Q: The target is an HTH iclR-type domain-containing protein from the Asgard group, and the binder is an antibody Fv, numbered sequentially along each chain.

Target: MDEKKEKNNDELSDMLPTEVMERINLGVVGVSLSMYEEGMTLDELAEVTGIKHDSVKKCLNYLINNRMVKQISVKNTYKVVNFKKMLTLLIELGLIFPISEFKKQPKD

Starting design: VH: QVQLQQWGAGLLKPSETLSLTCAVYGGSISGNLWSWIRQPPGKGLEWIGEILSSGIKNYNPSLKSRVTMSVDTSKNQFSLKVSSVTAADTAVYFCARLDKKKSAIDVWGKGTTVTVSS VL: QSVLTQPPSASGTPGQRVSISCSGSSSNYFVNFVWWYQQLPGTAPKLLIFFNKKRPSGVPDRFSGSKSGTSASLAISGLRSEDEADYYCAAVDFSIFGRVFGTGTKVTVL

How does this design sit on the target?

A: Heavy CDR-H2 hydrogen-bonds to target Tyr36, Glu44 and the Met35 backbone. Light CDR-L1 follows the target loop from Gly94 to Pro98, while light CDR-L3 rests against helices bearing target Ser34, Met35, Phe83 and Leu87. All structures and outcomes here come from computation, not experiment. The starting design is our reference until a variant outranks it.

Q: Heavy Leu33, in CDR-H1, rests against target Val48. Suppose we put tryptophan in its place: what is predicted for binding?

A: Predicted binding decreases sharply. No reliable pose emerges, perhaps because the large ring cannot fit beside that helix.

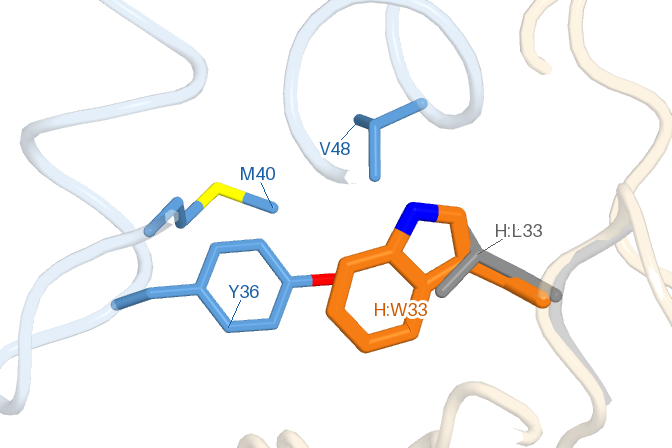
Tryptophan (orange) in place of heavy Leu33 (gray), laid onto the reference pose, with target Tyr36, Met40 and Val48 (blue). These views use one predicted model apiece and draw its polar contacts as dashes; the discussion ignores those that don't recur across predictions.

Q: Heavy Lys100, in CDR-H3, grazes the target from Glu47 to Gly50. Is tyrosine in its place a predicted gain in affinity?

A: No, predicted affinity falls greatly, and the pose is uncertain. Losing a positive charge near target Glu47 may be responsible.

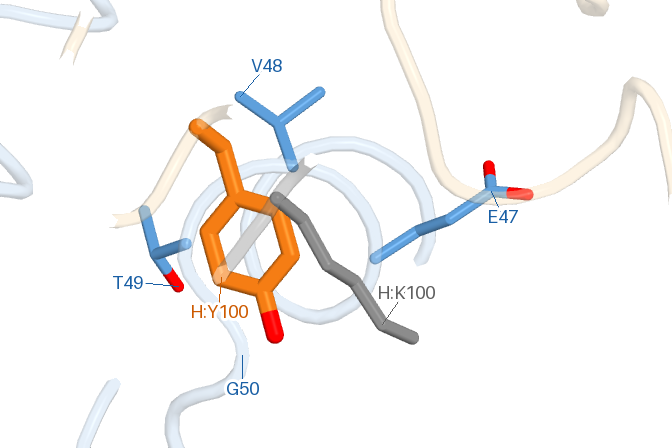
Tyrosine in place of heavy Lys100, with target Glu47, Val48, Thr49 and Gly50.

Q: Light Gly98, in CDR-L3, just brushes target Met35. What happens with valine in its place?

A: Modelled binding deteriorates, with no dependable placement. The loop may need glycine's small size or backbone freedom.

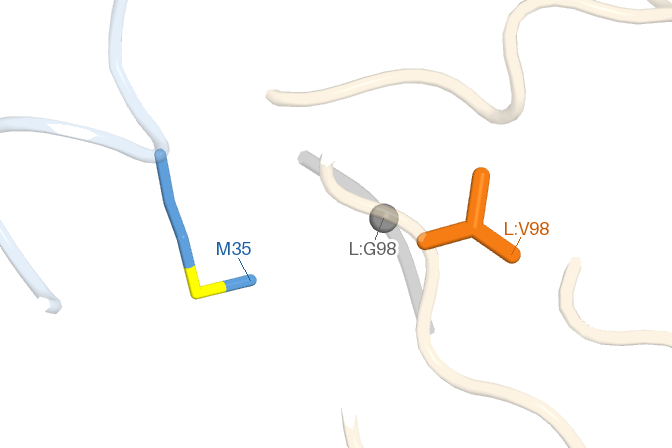
Valine in place of light Gly98, with target Met35.

Q: Heavy Lys57, in CDR-H2, hardly reaches target Tyr36. Would phenylalanine in its place be expected to raise or lower binding?

A: Neither; predicted binding is about level, so the reference stays. The pose shifts and heavy Lys100 meets target Gly50, but the new ring only skims target Tyr36, apparently adding little.

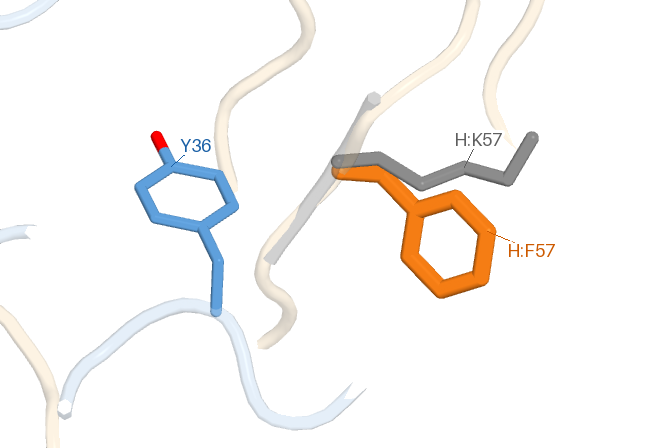
Phenylalanine in place of heavy Lys57, with target Tyr36.

Q: Does leucine in place of heavy Lys100, at the edge of target Glu47 to Gly50, cost us anything?

A: Yes, much of the predicted binding is lost, and the pose is unresolved. Both aromatic and aliphatic replacements fare badly, suggesting that lysine's charge or flexibility matters.

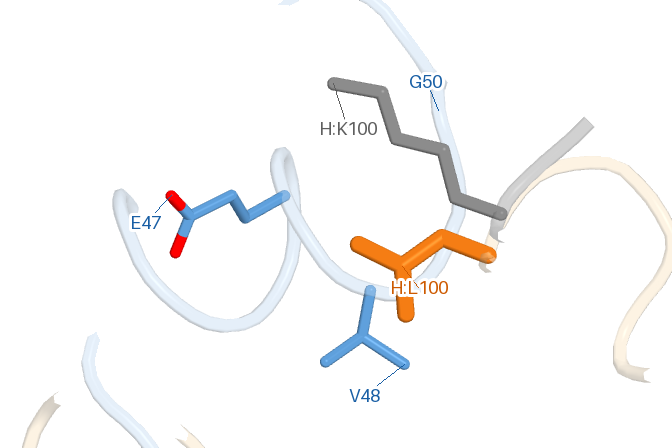
Leucine in place of heavy Lys100, with target Glu47, Val48 and Gly50.

Q: Light Asn32, in CDR-L1, hydrogen-bonds to the target backbone at Gly94 and Leu95 and touches target Leu95 and Phe97. Should I prioritize phenylalanine in its place?

A: No, computed binding falls steeply, with no trustworthy pose. A phenyl ring cannot replace the amide's hydrogen bonding and may crowd the adjoining backbones.

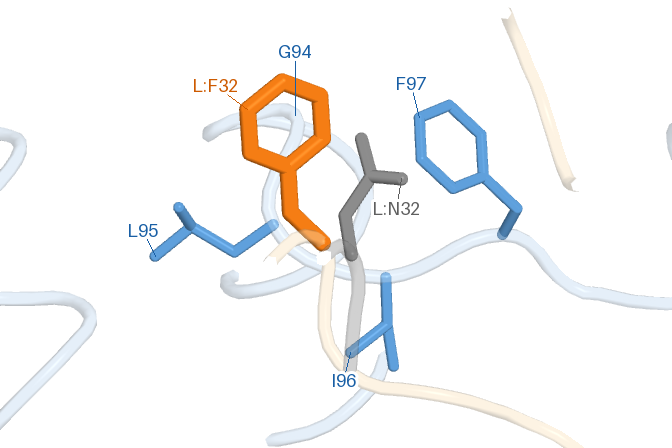
Phenylalanine in place of light Asn32, with target Gly94, Leu95, Ile96 and Phe97.

Q: Light Phe30, in CDR-L1, skims target Leu95, Ile96 and Phe97. If I introduce tryptophan in its place, what happens?

A: Predicted binding decreases greatly, and the binder cannot be placed reliably. Such faint starting contacts do not explain the loss.

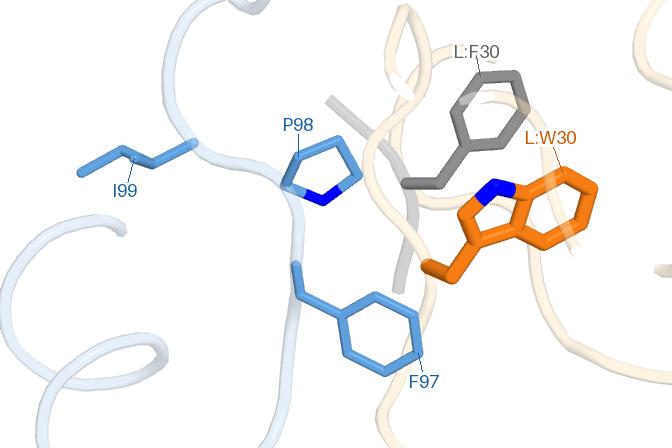
Tryptophan in place of light Phe30, with target Phe97, Pro98 and Ile99.

Q: Neighbouring light Tyr29 lies against target Leu87, Ile96 and Pro98. Does phenylalanine in its place improve predicted affinity?

A: No, it greatly reduces predicted affinity and leaves the pose in doubt. Only a hydroxyl is removed, which suggests a polar role that the starting contacts do not show.

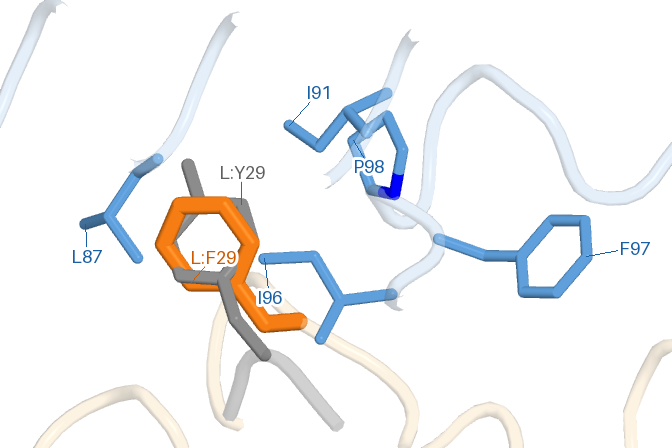
Phenylalanine in place of light Tyr29, with target Leu87, Ile96 and Pro98.

Q: Light Lys53, in CDR-L2, has no consistent contact with the target. What happens with arginine in its place?

A: Modelled binding stays roughly level, and the edit is not kept. The pose moves and light Asn32 loses target Phe97, but arginine also finds no lasting partner, probably explaining the indifference.

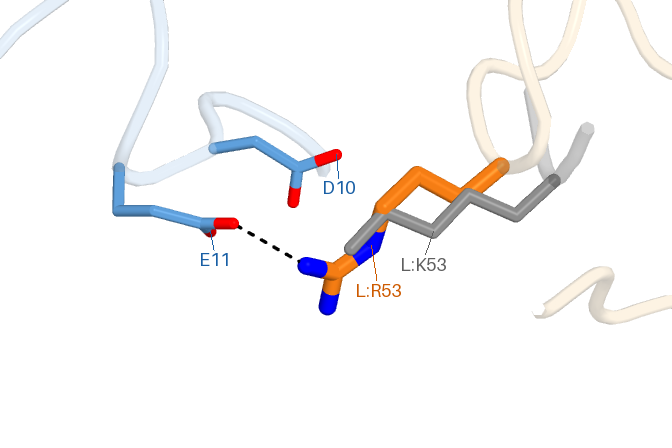
Arginine in place of light Lys53, with target Asp10 and Glu11.

Q: Heavy Ser54, in CDR-H2, touches and hydrogen-bonds to target Glu44. Would histidine in its place raise or lower predicted binding?

A: Lower it, and by a wide margin. No convincing pose is found; the ring may be too bulky where a small hydroxyl meets the carboxylate.

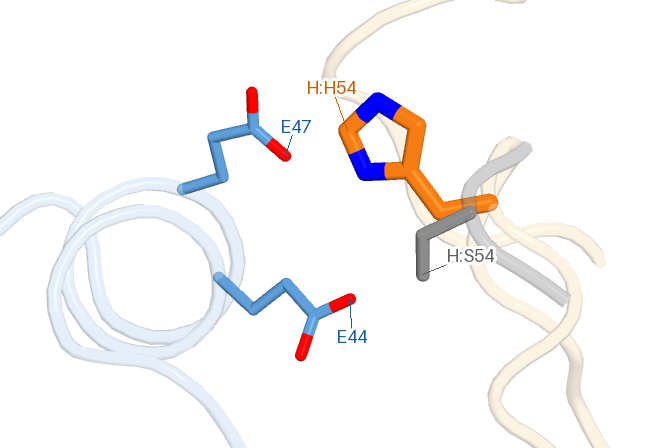
Histidine in place of heavy Ser54, with target Glu44 and Glu47.

Q: Heavy Ile56, also in CDR-H2, sits against target Tyr36, Met40 and Glu44. Does lysine in its place cost anything?

A: No, it brings a large predicted gain, and this variant becomes the reference. Lysine forms a salt bridge with target Glu44 and hydrogen-bonds to the target Gly39 backbone. Heavy Leu52 gains target Tyr36 and light Asn32 gains target Ile96, while heavy Ser54 loses its packing against target Glu44. A flexible, positive side chain probably suits this acidic patch better than a hydrocarbon.

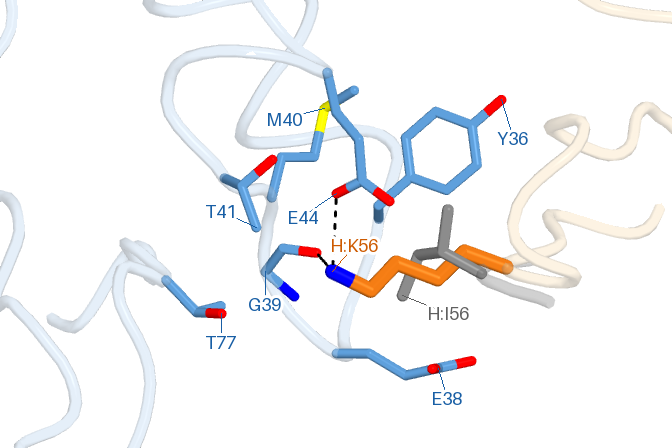
Lysine in place of heavy Ile56, with target Tyr36, Glu38, Gly39, Met40 and Glu44.

Q: Light Val31, in CDR-L1, nestles against the target's own Val31 and Ile96. Should I prioritize isoleucine in its place?

A: No, predicted binding falls. Isoleucine keeps both partners, but light Tyr29 loses target Ile99 and light Thr70 loses target Phe97. The extra carbon may nudge the loops apart.

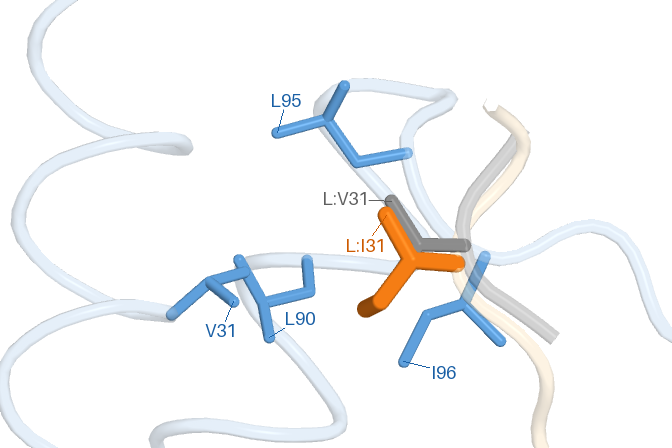
Isoleucine in place of light Val31, with target Val31, Leu90, Leu95 and Ile96.

Q: In the reference, light Phe97 of CDR-L3 contacts target Ser34 and Phe83. Suppose I put isoleucine in its place?

A: Computed binding decreases sharply. Isoleucine keeps target Ser34 but trades Phe83 for Met35. Light Phe30 gains a backbone hydrogen bond with target Phe97, yet packing is lost at target Tyr36, Ile96 and Ile99. Branching close to the backbone may fit this site poorly.

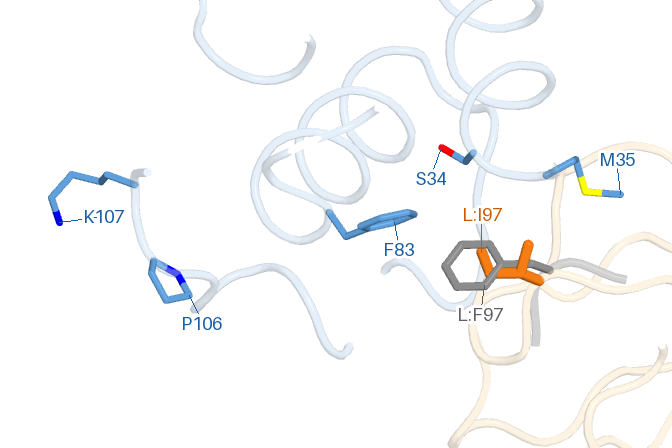
Isoleucine in place of light Phe97, with target Ser34, Met35 and Phe83.

Q: Is tryptophan in place of light Phe97, against those same target residues Ser34 and Phe83, a predicted gain in affinity?

A: No, predicted affinity drops heavily, without a credible pose. The double ring is plausibly too large for the space between these helices.

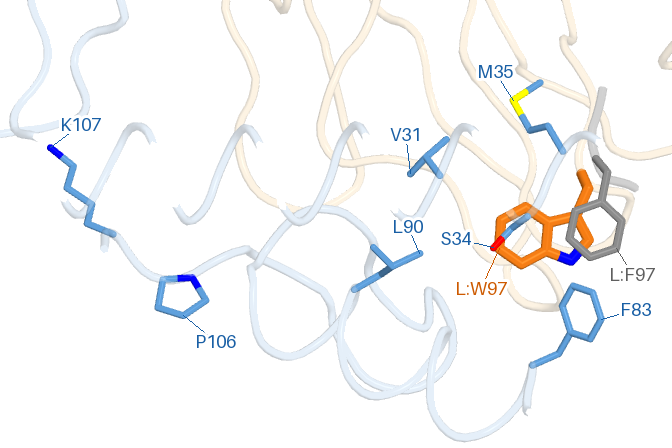
Tryptophan in place of light Phe97, with target Ser34, Met35, Phe83 and Leu90.

Q: What happens with leucine in place of light Phe97, again facing target Ser34 and Phe83?

A: Modelled binding improves, and this becomes the reference. Leucine keeps both partners, so contacts alone do not explain the gain. Being smaller than the rings and branching farther out than isoleucine, it may reach target Phe83 with less strain.

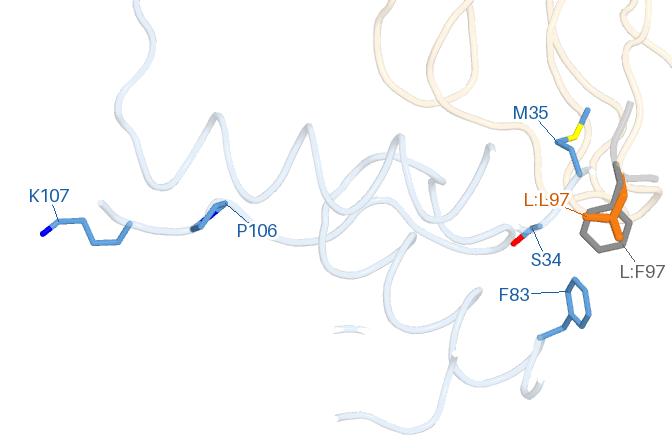
Leucine in place of light Phe97, with target Ser34, Met35 and Phe83.

Q: Light Val31 still meets target Val31 and Ile96. Would threonine in its place be expected to raise or lower binding?

A: It is expected to lower it greatly. Threonine only grazes target Leu95 and Ile96, although light Phe30 gains a backbone hydrogen bond with target Phe97. The shape resembles valine's, but a hydroxyl probably suits this greasy patch poorly.

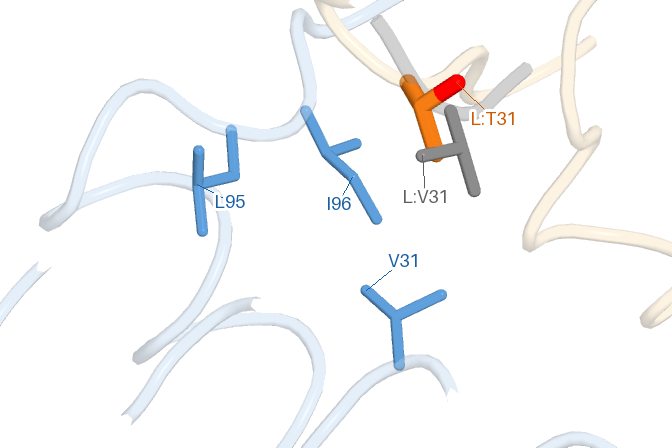
Threonine in place of light Val31, with target Val31, Leu95 and Ile96.

Q: Heavy Leu98, in CDR-H3, makes no sustained contact with the target. Is there a cost to tryptophan in its place?

A: No, predicted binding rises, making this the reference. Tryptophan lies against target Val48 and hydrogen-bonds to its backbone, so longer reach and a ring NH likely help. Heavy Lys56 gains target Glu38 and light Arg99 gains target Met35, while heavy Lys64 loses its salt bridge to target Glu37.

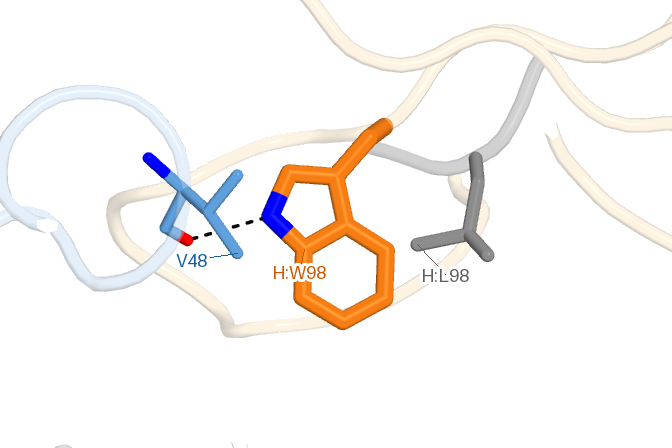
Tryptophan in place of heavy Leu98, with target Val48.

Q: Which design ranks best overall?

A: The one carrying lysine in place of heavy Ile56, leucine in place of light Phe97 and tryptophan in place of heavy Leu98. It ranks far above the start, with a confidently predicted interface.

Its sequence: VH: QVQLQQWGAGLLKPSETLSLTCAVYGGSISGNLWSWIRQPPGKGLEWIGEILSSGKKNYNPSLKSRVTMSVDTSKNQFSLKVSSVTAADTAVYFCARWDKKKSAIDVWGKGTTVTVSS VL: QSVLTQPPSASGTPGQRVSISCSGSSSNYFVNFVWWYQQLPGTAPKLLIFFNKKRPSGVPDRFSGSKSGTSASLAISGLRSEDEADYYCAAVDFSILGRVFGTGTKVTVL

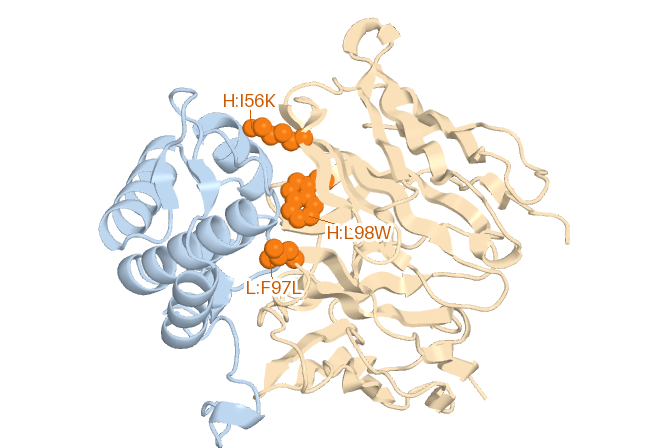
The final complex, with the target pale blue, the binder pale orange and the side chains that differ from the start as orange spheres.

Q: What does this target want from a binder?

A: At the target's acidic patch, the predictions favor positive charge and hydrogen-bond donors: heavy Lys56 and a small heavy Ser54 at target Glu44, and heavy Lys100, which forms a salt bridge with target Glu47 in the final model. Heavy Glu50 and Asn58 hydrogen-bond to target Tyr36 and the Met35 backbone, respectively. Beside target Val48, tryptophan is favored at heavy position 98 but leucine at heavy position 33.

On the hydrophobic side, they favor closely fitted nonpolar residues at light Val31 and Leu97, with light Phe94 lying across the helices. Light Asn32 holds the target's loop backbone, and light Tyr29 hydrogen-bonds to target Glu101 in the final model, a possible reason its hydroxyl matters.

The predictions argue against added bulk at heavy positions 33 and 54 or light positions 30, 31, 32, 97 and 98. They also disfavor a polar residue at light position 31, isoleucine at light position 97, and removing either the charge of heavy Lys100 or the hydroxyl of light Tyr29.